The binder covers a surface of a prolyl oligopeptidase family protein from Polystyrenella longa where a short beta strand runs between helices. Small and hydrophobic side chains make up much of this patch, with polar and charged groups among them. The binder is a 63-residue minibinder that meets it mainly through its third strand, its first helix and the neighbouring loops.

Target sequence: MGGGSALVFTGRHPVKVKAVCDVFGITDYAKFHYQGSYNDSLKAAFGGSPLQQPKYYSERSAINYINVLKNKPVLILHGDQDAVVPQSNSDDMVNKLTVAGGKVKYFVVPGMAHDNAIIKNLEHKVLNYLMGTESQ

Starting binder sequence: MKIKLIKAEDGGYLVKFGDIVAFVIPLHNEEALRILYEILKRKGLIPEEFKTFEDFLKSAEEQ

Nothing here is measured in the laboratory: structures and binding effects alike are computational predictions.

In the starting design, binder strand residues F23 and V24 lie against target C21 and L130, and A6 and F9, respectively. From the binder's helix, I35 and I39 cover target I119, and R42 forms a salt bridge with target E123. Each candidate is made from the best design so far, and all mutations are in the binder.

The first candidate changes P to G at position 26, in the third strand, and the modelled complex appears far more stable than the starting one. Proline rests against target G2, whereas glycine forms a backbone hydrogen bond with target C21. Proline has no amide hydrogen and restricts the backbone, so removing it plausibly lets the strands pair more fully. The binder shifts, giving up some packing on target V126, L130 and E134, while binder L14 gains target S5 and A6 and binder E9 forms a salt bridge with target R12. G26 is carried forward.

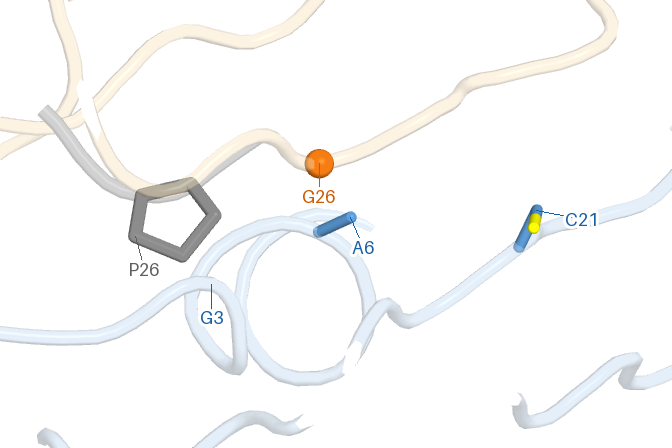
P to G at position 26 near target G3, A6 and C21, with the old binder laid onto the new pose, the old side chain gray, the new residue orange and the target's residues blue. Throughout, dashed lines are the polar contacts of just the one model drawn; only those that persist from model to model count as bonds in the text.

Changing L to K at position 36, in the first helix, is likely a large setback. The leucine has no consistent target contact, and the lysine only grazes target I119, while binder E31 loses its hydrogen bond and packing with target N116. The leucine may support the helix from within the binder, a job that suits a charged side chain poorly. L36 stays.

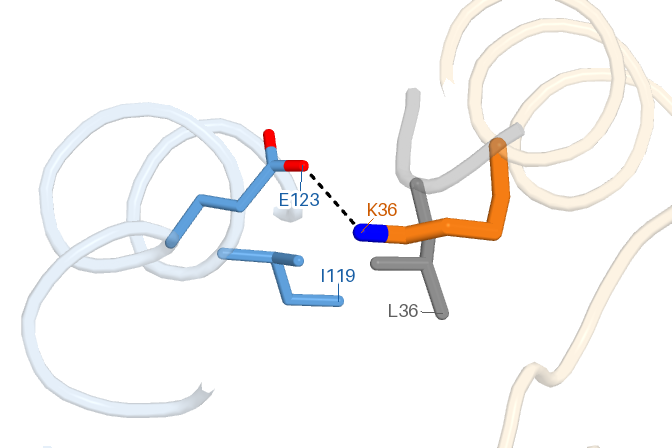
L to K at position 36, with target I119 and E123.

With V to I at position 24 and I to Y at position 39, predicted affinity falls relative to the best design so far. In the strand, I24 keeps valine's backbone hydrogen bonds to target A19 and C21 and adds contact with F9. In the helix, Y39 trades target I119 for H124. The contacts do not clearly explain the decline or assign it to either mutation, and neither is kept.

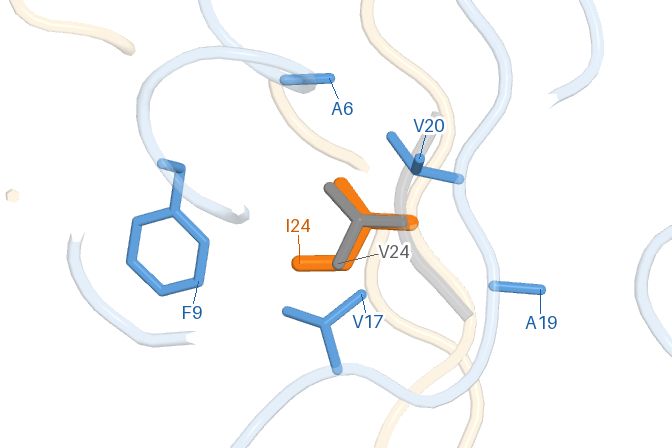
V to I at position 24, with target A6, F9, V17, A19 and V20.

Carrying G to E at position 18 and Q to E at position 63, the complex appears less stable in the prediction. Both are loop positions: 18 makes no regular target contact before or after, and 63 only brushes target F9 either way. Elsewhere, binder E9 loses its salt bridge to target R12, binder A22 switches its backbone partner from target K16 to A19, and binder R42 approaches the like charge of target K120. The cost seems indirect, and both mutations are dropped.

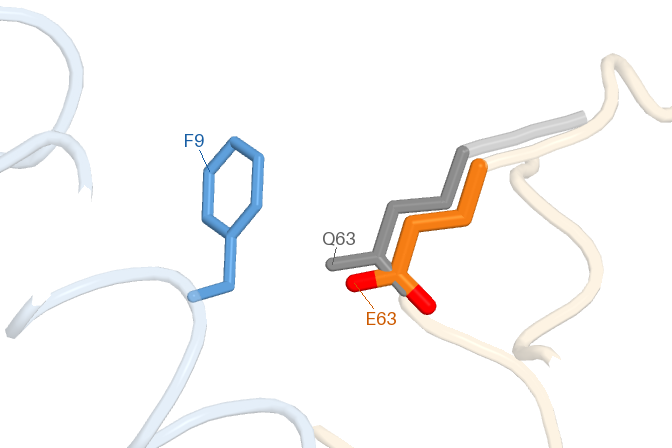
Q to E at position 63, with target F9.

The pairing of V to L at position 21 with L to F at position 27 is likely a major setback. In the loop before the third strand, V21 sits against target V17 and K18, but leucine scarcely reaches target A19. At the strand's far end, L27 meets target I119, while phenylalanine only skims target M1 and G2. Backbone hydrogen bonds from binder A22 to target K16 and from binder G26 to target C21 disappear, suggesting that one or both larger side chains disturb the strand pairing. The candidate is set aside.

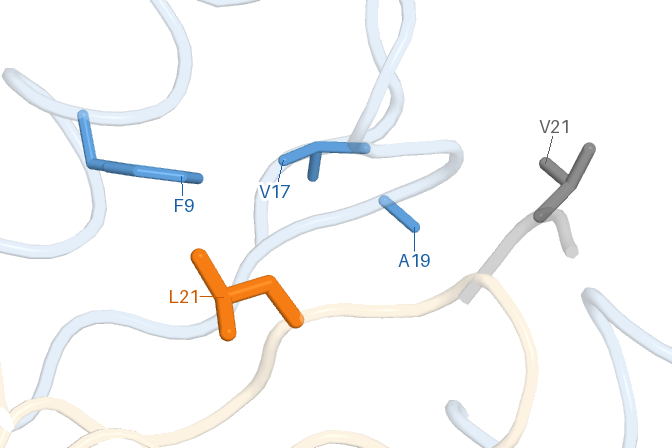
V to L at position 21 near target F9, V17 and A19, with the old binder laid onto the new pose.

For the candidate with H to E at position 28 and I to M at position 39, predicted affinity rises. In the loop after the third strand, H28 touches target G2 and F24. Glutamate keeps the F24 contact and hydrogen bonds to target H114, a natural partner for a carboxylate. M39 stays against target E123 and L127 but lets go of I119, and the salt bridge from binder E9 to target R12 is lost. The new hydrogen bond is a plausible contributor, though the mutations' effects cannot be separated. Both are carried forward.

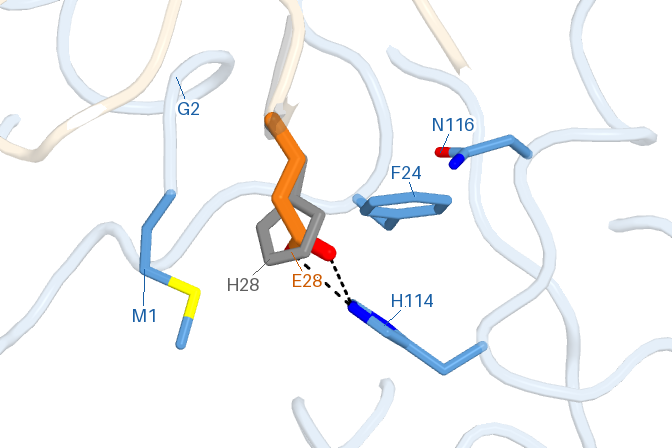
H to E at position 28, with target M1, G2, F24, H114 and N116.

With M to K at position 1 and A to S at position 8, the modelled complex appears far less stable. The binder's terminal methionine lightly touches target L130, a contact lysine does not keep, and position 8, in the first strand, exchanges a faint contact with target S5 for one with F9. More is lost elsewhere: binder E9's salt bridge to target R60, binder D10's hydrogen bond to target S5 and binder F23's packing against target Y129. These peripheral positions may influence how the sheet is seated. Neither mutation is retained.

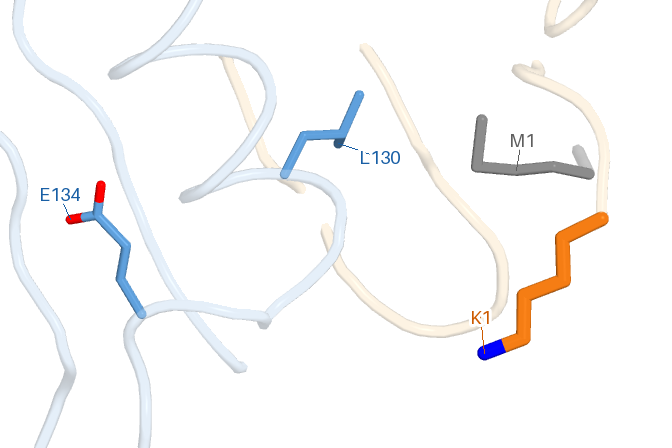
M to K at position 1, with target L130 and E134.

Combining V to W at position 24 with N to A at position 29 is likely a large step back. V24 fits against target F9 and V17 while its backbone pairs with A19 and C21. Tryptophan instead lies along target G4, S5 and A6, hydrogen bonding to the G4 backbone in a shifted pose, and is probably too bulky for valine's place. In the loop, alanine also removes the hydrogen bond from binder N29 to target N116. Either loss could matter, and both mutations are discarded.

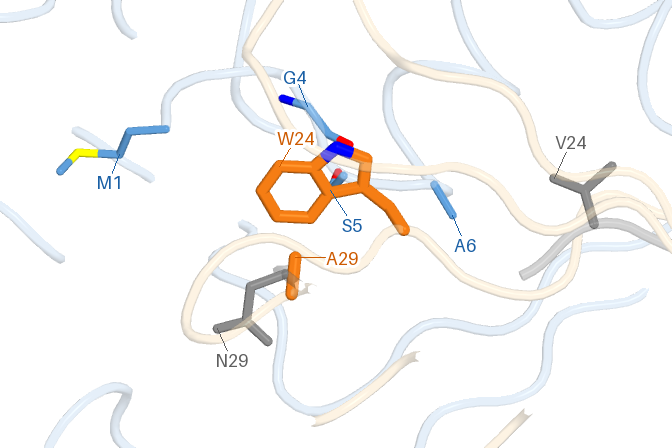
V to W at position 24 and N to A at position 29 near target M1, G4, S5 and A6, with the old binder laid onto the new pose.

With L to E at position 14 and L to Y at position 40, expected affinity falls sharply. L14, in the second strand, covers target S5, A6 and F9, while L40, in the helix, lies just within reach of target L127 and L130. The candidate cannot be placed reliably on the target, so its contacts are unknown. A charge against that largely nonpolar patch, or a bulky ring on the helix, could be responsible. Both leucines stay.

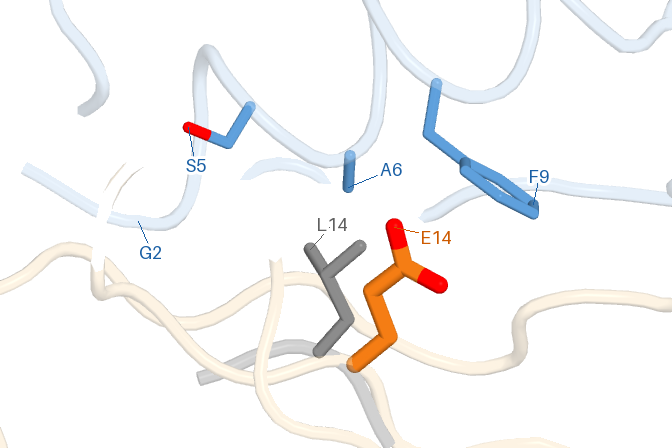
L to E at position 14 near target G2, S5, A6 and F9, with the candidate laid onto the earlier design's pose.

Carrying V to A at position 24 and K to R at position 43, the computed complex appears much less stable. Alanine preserves the backbone pairing but no longer reaches target F9, and binder D10 and L14 both lose target S5. On the helix, arginine keeps lysine's contact with target L127 and adds a salt bridge to E123. Thinner packing beside the paired strands may outweigh that added charge pair, although neither mutation is tested alone. Neither is kept.

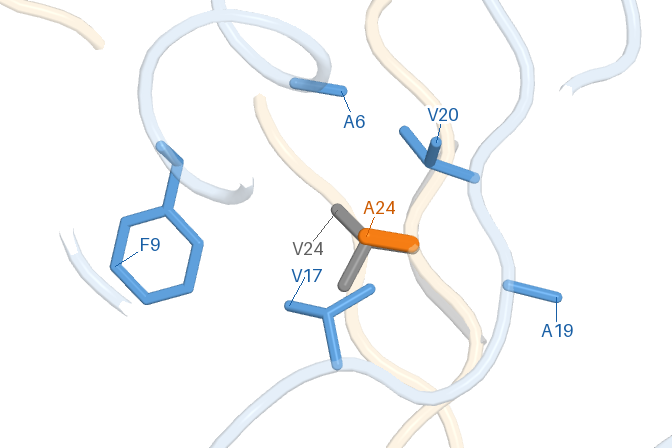
V to A at position 24, with target A6, F9, V17, A19 and V20.

On its own, L to Y at position 27 is likely a severe setback. Here the leucine makes only glancing contacts with target G2, G3, V23 and I119, and tyrosine holds none of them. The binder moves, and its E9 and D10 lose their links to target R60, M1 and S5. As with the earlier phenylalanine, an aromatic ring seems to fit poorly at this end of the strand. L27 stays.

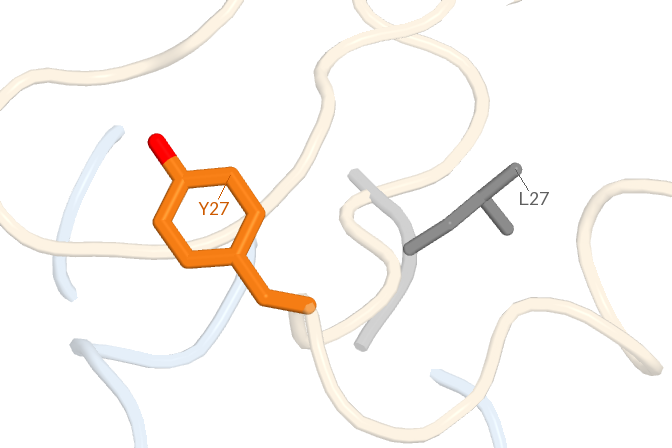
L to Y at position 27, with the old binder laid onto the new pose.

For L to A at position 40 together with L to N at position 45, predicted affinity drops steeply. Helix residue L40 skirts target L127 and L130, and loop residue L45 rests on target M131. Neither replacement keeps a steady contact, and the pose shifts, separating binder E9 from target R60 and binder V21 from target K18. The leucines may together form a hydrophobic edge that steadies the binder, and both are retained.

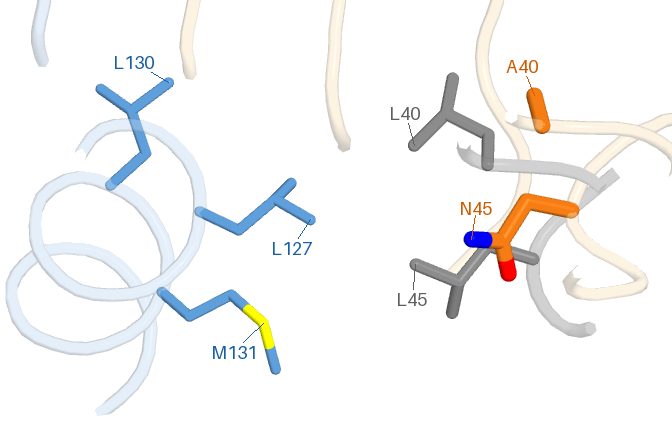
L to A at position 40 and L to N at position 45, with target L127, L130 and M131.

With V to Q at position 21 and A to Y at position 22, the modelled complex appears more stable than the best design so far. Where valine lies against target V17 and K18, glutamine lies along K16 and K18 and hydrogen bonds to the backbone of V15. Y22, in the third strand, keeps alanine's backbone bonds to target K16 and K18, adds pairing with A19 and leans against K16. Binder D10 also gains a hydrogen bond to target G2, and binder K16 reaches target F9. Longer side chains with polar ends plausibly suit this lysine-rich stretch, though the credit belongs to the pair. Both are carried forward.

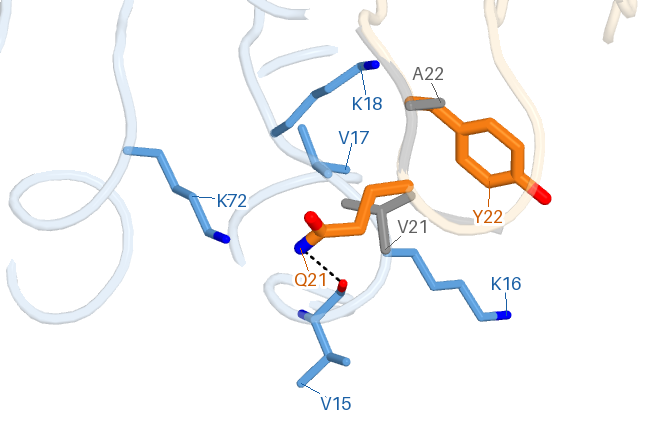
V to Q at position 21 and A to Y at position 22, with target V15, K16, V17, K18 and K72.

Changing E to T at position 28 is likely a large setback. The glutamate touches target M1, F24 and H114 and hydrogen bonds to the histidine, whereas the threonine candidate has no dependable modelled placement. Both glutamate and the original histidine reach target F24, so threonine may be too short, or its branched side chain may distort the loop. E28 stays.

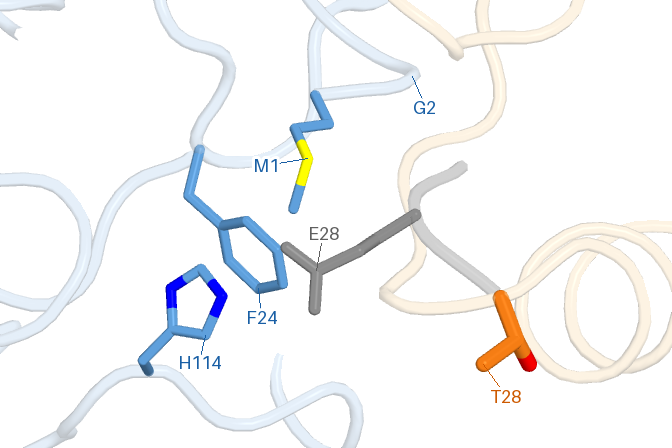
E to T at position 28 near target M1, G2, F24 and H114, with the candidate laid onto the earlier design's pose.

With L to K at position 27 and I to Y at position 35, computed affinity falls a long way. Strand residue L27 and helix residue I35 converge on target I119, and I35 also meets target N116. The candidate's position is too uncertain to read new contacts, but added charge or bulk could spoil this aliphatic cluster. Both mutations are dropped.

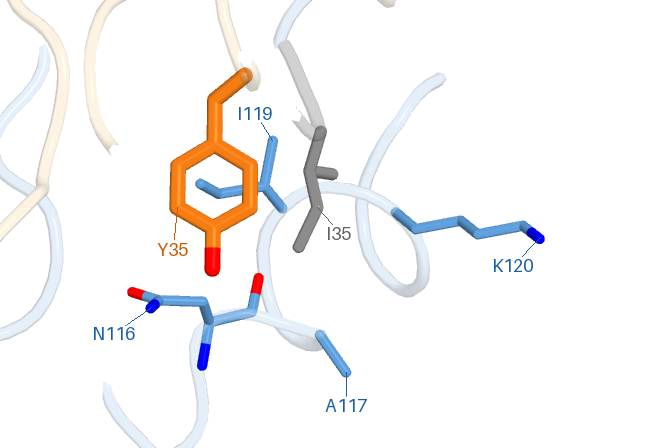
I to Y at position 35 near target N116, A117, I119 and K120, with the candidate laid onto the earlier design's pose.

Carrying G to P at position 26 and M to I at position 39, both returns to starting residues, the predicted complex appears far less stable. Proline touches target G2, G3, A6, C21 and D22 but forfeits the backbone hydrogen bond to C21. Isoleucine trades target V126 for I119 and K120, and binder L14 loses target F9. The result agrees with the first candidate in suggesting that strand pairing matters more than proline's packing, though position 39 may contribute. Neither reversal is kept.

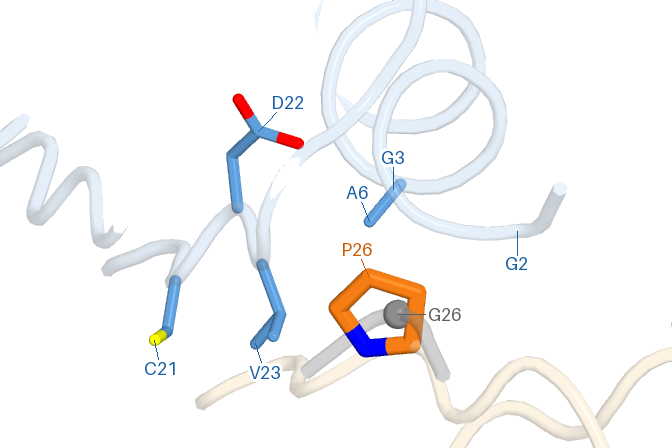
G to P at position 26, with target G2, G3, A6, C21, D22 and V23.

The best design overall carries Q21, Y22, G26, E28 and M39. It is predicted to bind far better than the starting design, with a confidently modelled interface.

Final binder sequence: MKIKLIKAEDGGYLVKFGDIQYFVIGLENEEALRILYEMLKRKGLIPEEFKTFEDFLKSAEEQ

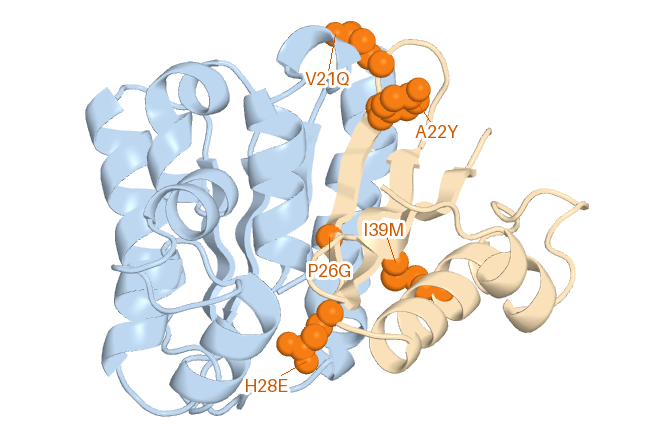
The whole final complex, with the target pale blue, the binder pale orange and the side chains that differ from the start as orange spheres.

The predictions favor a binder that pairs its backbone with the target from K16 to C21, here through binder positions 22, 24 and 26. Glycine in place of proline at 26 is the only gain traced to a single mutation. Valine is favored at 24, against target F9 and V17, since candidates with smaller or larger residues there all fare worse, though each carries a second mutation. Side chains with length and polar ends are favored on either side of the pairing: Q21 and Y22 together near target V15 to K18, and E28 at target F24 and H114.

Around that strand, the predictions favor keeping hydrophobic cover, with binder L14 on target A6 and F9, binder L27 and I35 on target I119, and binder M39 on target V126 and L127. Binder F23 against target L130, binder N29 and E31 at target N116, and binder R42 at target E123 complete the interface, although their individual worth is untested. The changes to avoid are proline at 26, aromatic rings at 27, threonine at 28 and lysine at 36. On the weaker evidence of paired mutations, the predictions also argue against charge at 14 or 27 and against replacing the leucines at 40 and 45.